The target is the ribosome-associated protein YbcJ.

Target sequence: MATFSLSKHPHVELCDLLKLEGWSESGAQAKIAIADGLVKVDGAVETRKRCKIVAGQTVSFEGQSVKVTA

Starting antibody Fv, with each chain numbered sequentially: VH: QVQLVQSGGGVVQPRRSLRLSCAASGFPFSELDMHWVRQAPGKGLEWVAVITYDGSNKYYADSVKGRFTVSRDNSKNTLYLQMNSLRAEDTSVYYCARTLPRTGKRKKGTIAFATWGQGTLVTVSS VL: QPVLTQPPSASGSPGQRVTISCSGSSSFMRSNYINWYQQLPGTAPKLLIYSDNSRISGVPDRFSGSKSGTSASLAISGLQSEDEAVYYCAARDNSLDDSAVFGGGTKLTVL

In silico complex, binder last:
């Protein structure tokens, strides 16, 4: 499973994570994907566009997953 | 809530014109490409037209090219289909549809219609 | 314009598994994602599966999609009477930018 490092930050917003992973071409497209229910956090659909993701959580989108690490 | 509400259908004679409207709410309309899809009575789905999010590009099925014009007014969150020179074979329920956001697995992504209007019947009687 | 071919009908009894196929040329199927729609009588189509095998939120996991070679499949396990509908496969038409093509539809009857 791929990993995403928070690199000393306490969290990352879900819409920013999608953009930084290259799963979404823009922040606006990321927010639409989240609102449409296309994204899961720890196996559950997450619709909050700016949901704070912390170390230990897993984010998945279209068969792609990342584990978020400190 | 994401919604597409259609209006403008009816019964018209051949060679006449009709304009369909599709009002969007609950999503950022100006960020997404919009499509028209039609279904003749008892038949399958047929793609008709697309207009890009900013209105800069429009594409049409060969069956309607030169007769139909798709347009959008992003200030009113409304999609339009102008249908000119109507023919009996244009008789269909017309749906407007919004795509999913572009996904990153392929260069142009998938064209999947996440939200559909309720459909508007157009009957062209000879 | 590419052609997506579906059987015109399918049937199954409650609780059974049914599959609906969608065929196209090898090059087209390899190059394009397949989406699946359900159309209940008198209603607009509803997106079930996108990008070959991704379920839309709220779609039960007894619906699944797959693709191999020249064919894509929609599988419905634990068949229920409310699954009686017409099912369409669809794809991007890569001969026209940003356009789509639909299969002819499969009418599923629940016995």

All structures and outcomes here are computed, with each design judged by a score for its predicted interface and none measured in an assay.

The first mutant is H:T103->D/H:K105->G (H: and L: mark the antibody's heavy and light chains, and unprefixed residues belong to the target). In CDR-H3, H:T103 lies against F61 and E62 and hydrogen bonds to the latter, while H:K105 touches E62 and bonds to its backbone. The mutant ranks lower than the starting design, which remains the parent sequence. The model cannot place it on the target with confidence. An aspartate beside the acidic E62 may be repelled, and glycine may loosen the loop, but the two effects cannot be separated.

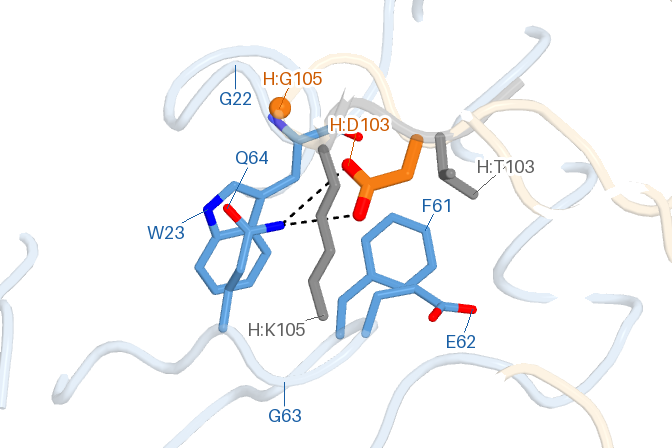
H:T103->D/H:K105->G near F61 and E62, with old side chains in gray, new ones in orange and target residues in blue. Each close-up shows one of several predicted models, with close polar atoms joined by dashes; some don't hold up in repeat predictions, and the text doesn't count them.

H:L100->M/L:Y50->W alters two residues that meet the target's loop residue L38. H:L100 reaches it from CDR-H3, and L:Y50, in the light-chain framework, touches both L38 and E62. Predicted affinity decreases, and no reliable pose emerges. Both replacements keep a hydrophobic character, so shape may matter here as well as the burial of nonpolar surface.

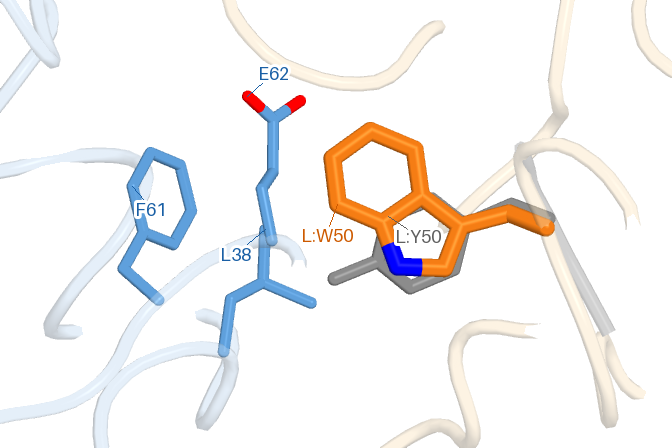
L:Y50->W beside L38, F61 and E62.

In H:L100->K/H:P101->E, the leucine next to L38 changes together with a proline that nestles among Q29, I32, A33 and L38. This mutant scores below the parent sequence, and its position on the target is uncertain. Charged side chains are probably costly to bury against this largely nonpolar patch, and the loop also loses the constraint of the proline ring.

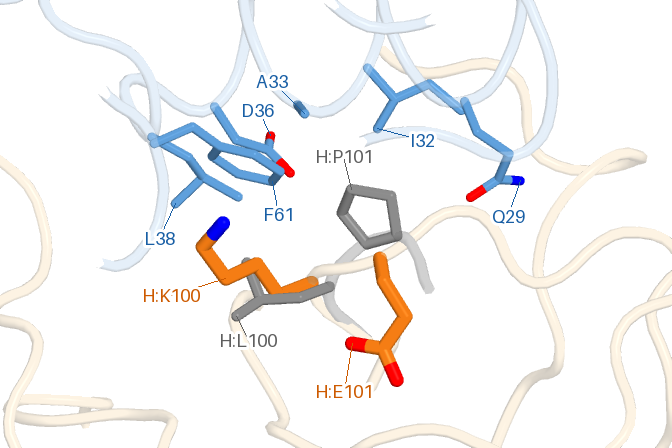
H:L100->K/H:P101->E laid onto the parent sequence's pose, near Q29, I32, A33 and L38.

L:Y50->A/L:S51->K replaces the tyrosine spanning L38 and E62 and its CDR-L2 neighbour, a serine with no persistent target contact. The pair is inferior by the score and yields no dependable model of the complex. Alanine gives up the ring's broad surface, and any attraction between the lysine and E62 appears not to compensate.

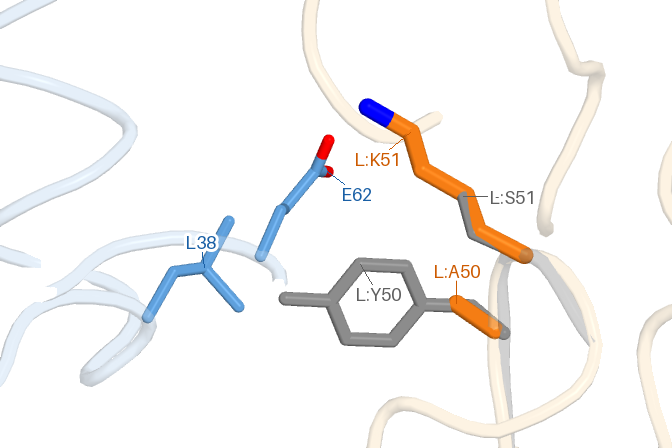
L:Y50->A/L:S51->K superimposed on the parent sequence's pose, with L38 and E62.

H:E31->Q/H:L32->Y lies in CDR-H1, which faces a target helix. The backbone of H:E31 hydrogen bonds to Q29, and H:L32 rests against I32. The mutant ranks lower, with no clear binding mode. Since glutamine could in principle keep a backbone bond, a poor fit of the tyrosine is plausible, although the lost charge may also contribute.

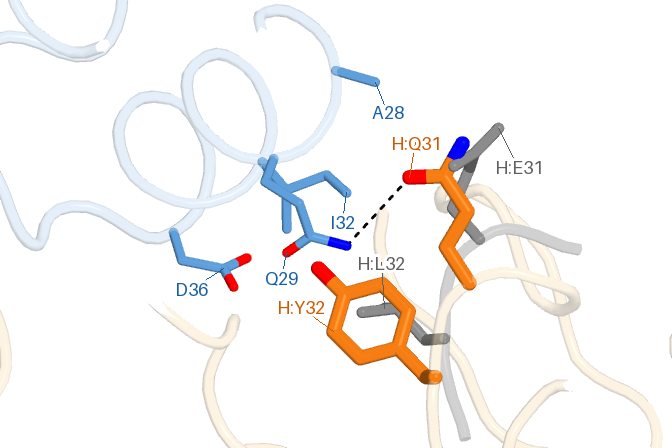
H:E31->Q/H:L32->Y beside A28, Q29, I32 and D36.

H:L32->V changes the leucine that contacts I32 on its own. Predicted affinity again decreases, and the model does not settle on a pose. Valine is nonpolar too, but it is shorter and branches nearer the backbone, which suggests that this site depends on leucine's particular reach and shape.

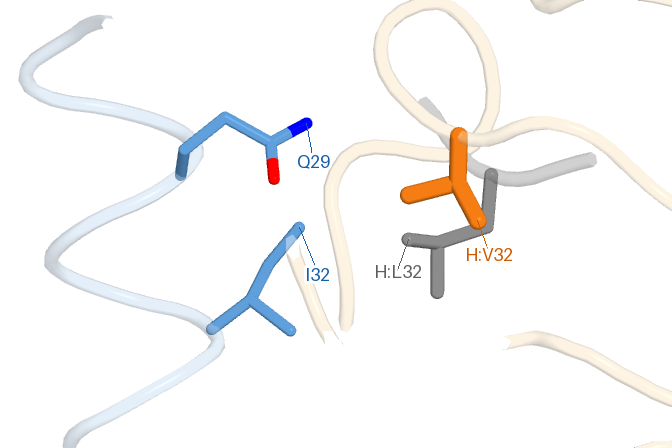
H:L32->V next to Q29 and I32.

H:R98->K exchanges the CDR-H3 arginine that forms a salt bridge with the helical residue D36. Although the charge is preserved, the mutant scores below the parent sequence and cannot be positioned reliably. Arginine's longer side chain and planar guanidinium group may engage the carboxylate in a way that lysine cannot.

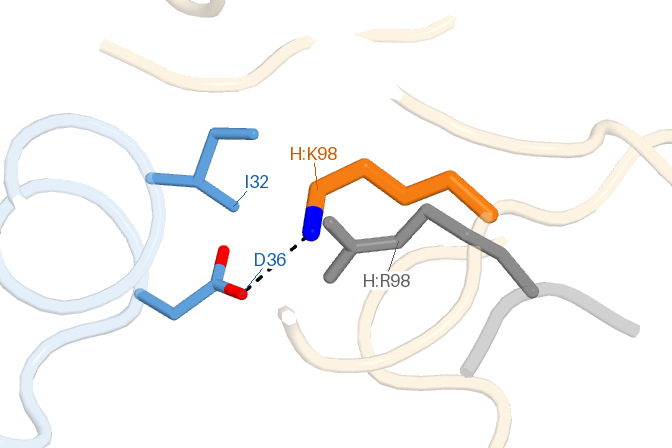
H:R98->K with I32 and D36.

L:Y50->R/L:S51->T returns to the tyrosine against L38 and E62 and the unengaged serine beside it. The result ranks lower, and the predicted complex is too uncertain to give contacts. Arginine could complement E62 but may be a poor partner for L38, and the threonine's share in the result is unknown.

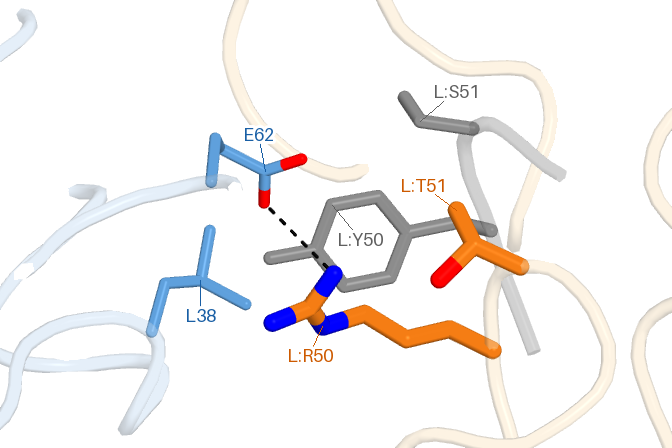
L:Y50->R/L:S51->T near L38 and E62.

H:R102->Q/L:S51->D pairs a mutation at the same serine with one in CDR-H3, where H:R102 makes a salt bridge to E25 and a backbone hydrogen bond to Q29. By the score it is inferior, and it lacks a trustworthy pose. Removing a positive charge near E25 and adding a negative one near E62 could each be unfavourable on this acidic surface.

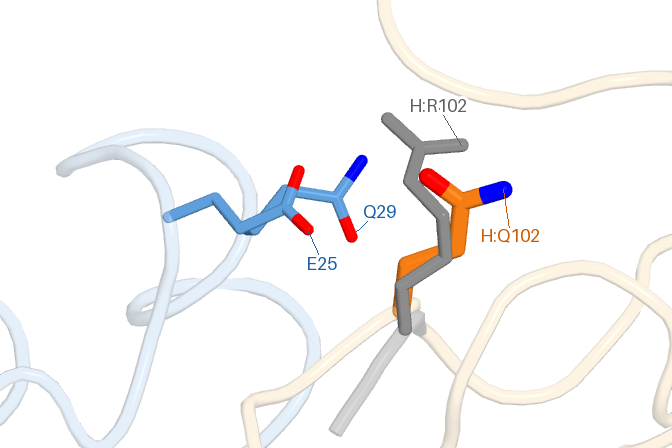
H:R102->Q beside E25 and Q29.

H:L100->F/L:Y50->L puts an aromatic ring in place of the leucine touching L38, and a leucine in place of the ring touching L38 and E62. Predicted affinity decreases, again without a well-defined complex. The two shapes do not seem interchangeable, though either mutation could be responsible. The starting design is still the parent sequence.

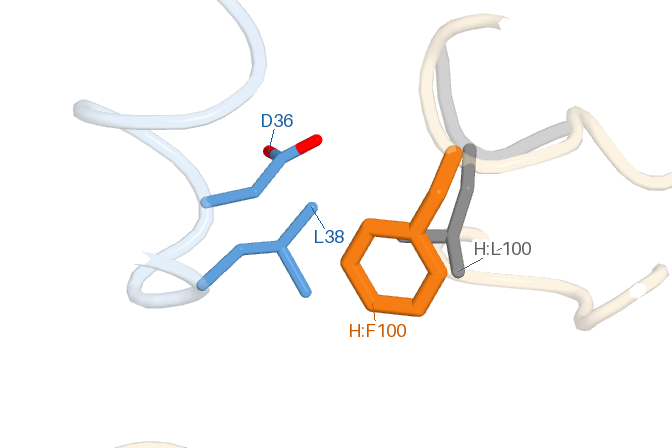
H:L100->F with D36 and L38.

H:T103->P/H:K105->P replaces the threonine that touches F61 and E62 and the neighbouring lysine, both of which hydrogen bond to E62. This mutant ranks higher and becomes the parent sequence. H:P103 only grazes W23, E25 and E62, and H:P105 just brushes G22, but new hydrogen bonds appear from H:E31 to Q29 and from H:K107 to the E62 backbone. The prolines may work together by holding the loop in a shape that lets other residues engage. The original bonds to E62 are thus dispensable, and the earlier aspartate and glycine more likely suffered from charge or flexibility.

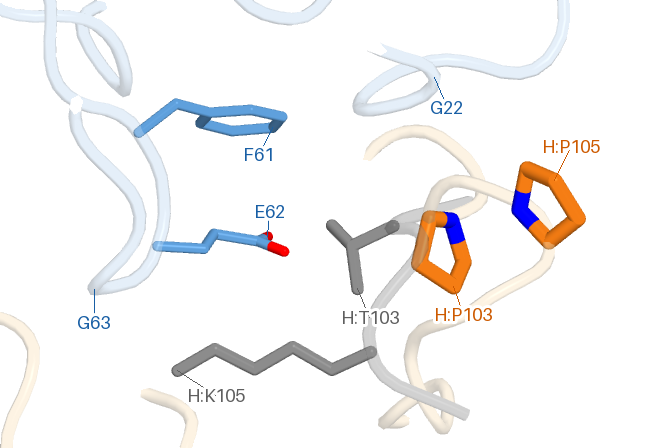
H:T103->P/H:K105->P near G22, F61, E62 and G63.

H:R106->Y, made on the proline-containing parent sequence, changes a CDR-H3 arginine that hydrogen bonds to the backbone of E21. It scores far below that design. The tyrosine finds no lasting contact with the target. A long, positively charged side chain probably suits the acidic surroundings of E21 in a way that a rigid, neutral ring does not.

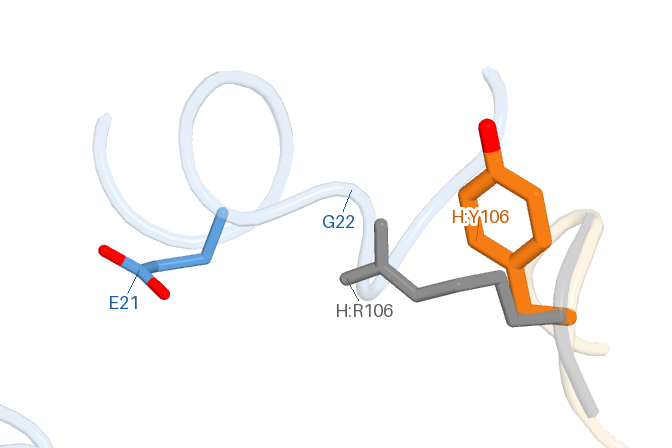
H:R106->Y beside E21 and G22.

H:K107->M acts on the next residue in the loop, which touches E62 and hydrogen bonds to its backbone. Predicted affinity increases, and the mutation is carried forward. Methionine settles against W23, F61, E62 and Q64, while H:P105 and H:R106 close up on G22, the arginine through a bond between the two backbones. A flexible, nonpolar side chain seems to exploit the aromatic surfaces of W23 and F61, outweighing the lysine's lost hydrogen bond.

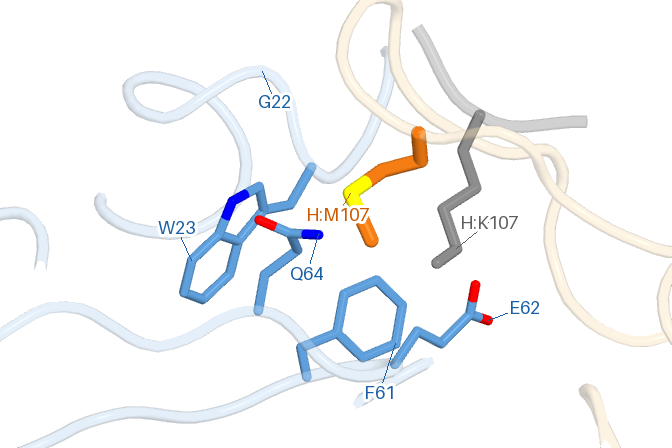
H:K107->M among G22, W23, F61, E62 and Q64.

H:L100->W enlarges the leucine against L38, this time with no accompanying mutation. The mutant ranks far lower than the parent sequence. Tryptophan still touches L38 and now reaches E62, but the hydrogen bond that H:E31 had gained to Q29 disappears. The bulky ring may shift the antibody enough to disturb the fit elsewhere, in keeping with the lower ranks of all the other mutants at this position.

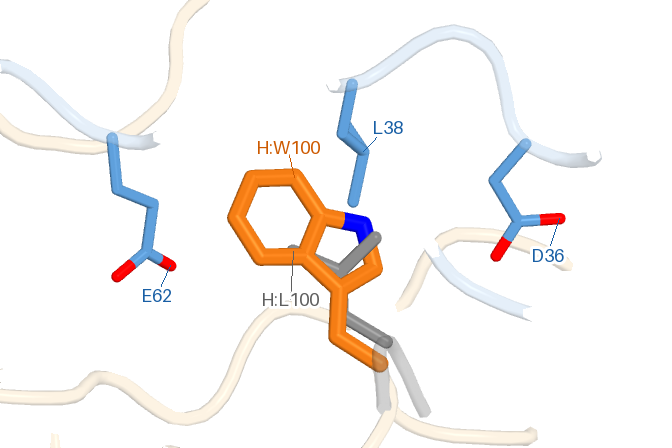
H:L100->W near D36, L38 and E62.

H:A114->L/L:S54->N changes two small residues, in CDR-H3 and CDR-L2 respectively, neither of which has a consistent target contact. The pair is superior by the score, and both mutations enter the parent sequence. H:L114 reaches D36, L:N54 lies against E62 and hydrogen bonds to the G63 backbone, and L:S51 gains a hydrogen bond to E62. The longer side chains appear to extend the interface while sparing its core, although neither can be credited alone.

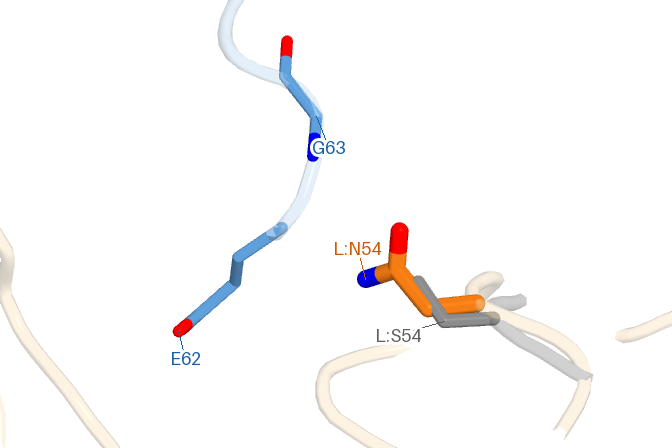
L:S54->N beside E62 and G63.

H:G104->R/L:Y50->F replaces the glycine between the two new prolines, whose backbone hydrogen bonds to that of W23, and removes the hydroxyl from the tyrosine against L38 and E62. It scores far below the parent sequence and is not retained. L:F50 keeps both partners, whereas H:R104 touches G22 and no longer makes the bond to W23. H:R102 also loses its close packing with E25 and Q29, as does H:P105 with G22. These losses suggest that the loop needs glycine's small size or backbone freedom, though a role for the hydroxyl cannot be excluded.

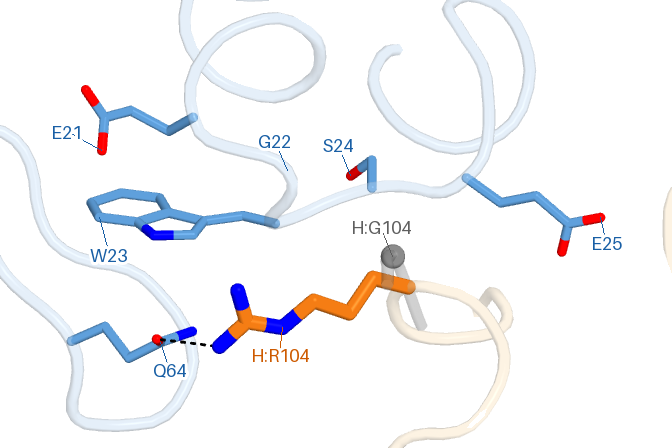
H:G104->R near E21, G22, W23, S24 and E25.

The best design overall therefore carries H:T103->P/H:K105->P/H:K107->M/H:A114->L/L:S54->N. It ranks far higher than the starting design, and its interface is predicted with confidence.

Final sequence: VH: QVQLVQSGGGVVQPRRSLRLSCAASGFPFSELDMHWVRQAPGKGLEWVAVITYDGSNKYYADSVKGRFTVSRDNSKNTLYLQMNSLRAEDTSVYYCARTLPRPGPRMKGTIAFLTWGQGTLVTVSS VL: QPVLTQPPSASGSPGQRVTISCSGSSSFMRSNYINWYQQLPGTAPKLLIYSDNNRISGVPDRFSGSKSGTSASLAISGLQSEDEAVYYCAARDNSLDDSAVFGGGTKLTVL

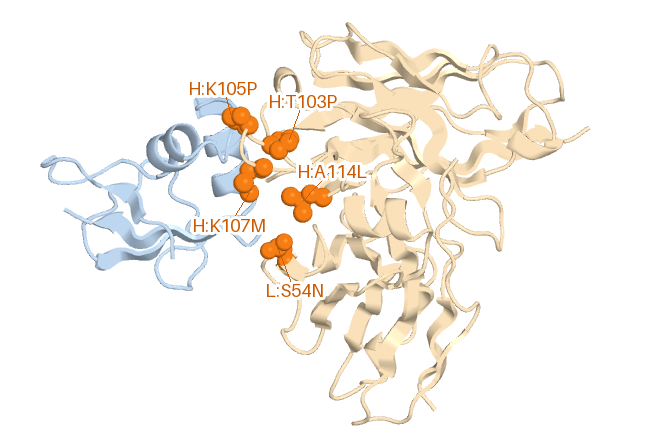
The final complex, with the target in pale blue, the antibody in pale orange and side chains that differ from the start as orange spheres.

Against YbcJ, the predictions favour a closely fitted nonpolar core bordered by arginines. H:P28, H:L32, H:L100 and H:P101 cover the patch formed by I32, A33 and L38, with the ring of L:Y50 spanning L38 and E62 and with H:E31 hydrogen bonding to Q29. H:R98, H:R102 and H:R106 form salt bridges with D36, E25 and E21, respectively. A proline-glycine-proline segment at H:103 to H:105 brings the CDR-H3 backbone against G22 and W23, and a flexible hydrophobic residue at H:107 suits W23 and F61. At the rim, the predictions support leucine at H:114 beside D36 in combination with asparagine at L:54, which joins L:S51 in offering neutral hydrogen bonding groups to E62 and G63.

The clearest changes to avoid, each scored on its own, are valine at H:32, lysine at H:98, tryptophan at H:100 and tyrosine at H:106. Paired mutations also argue, less directly, against placing charges in the nonpolar core, adding acids near E62, and replacing H:G104 or L:Y50.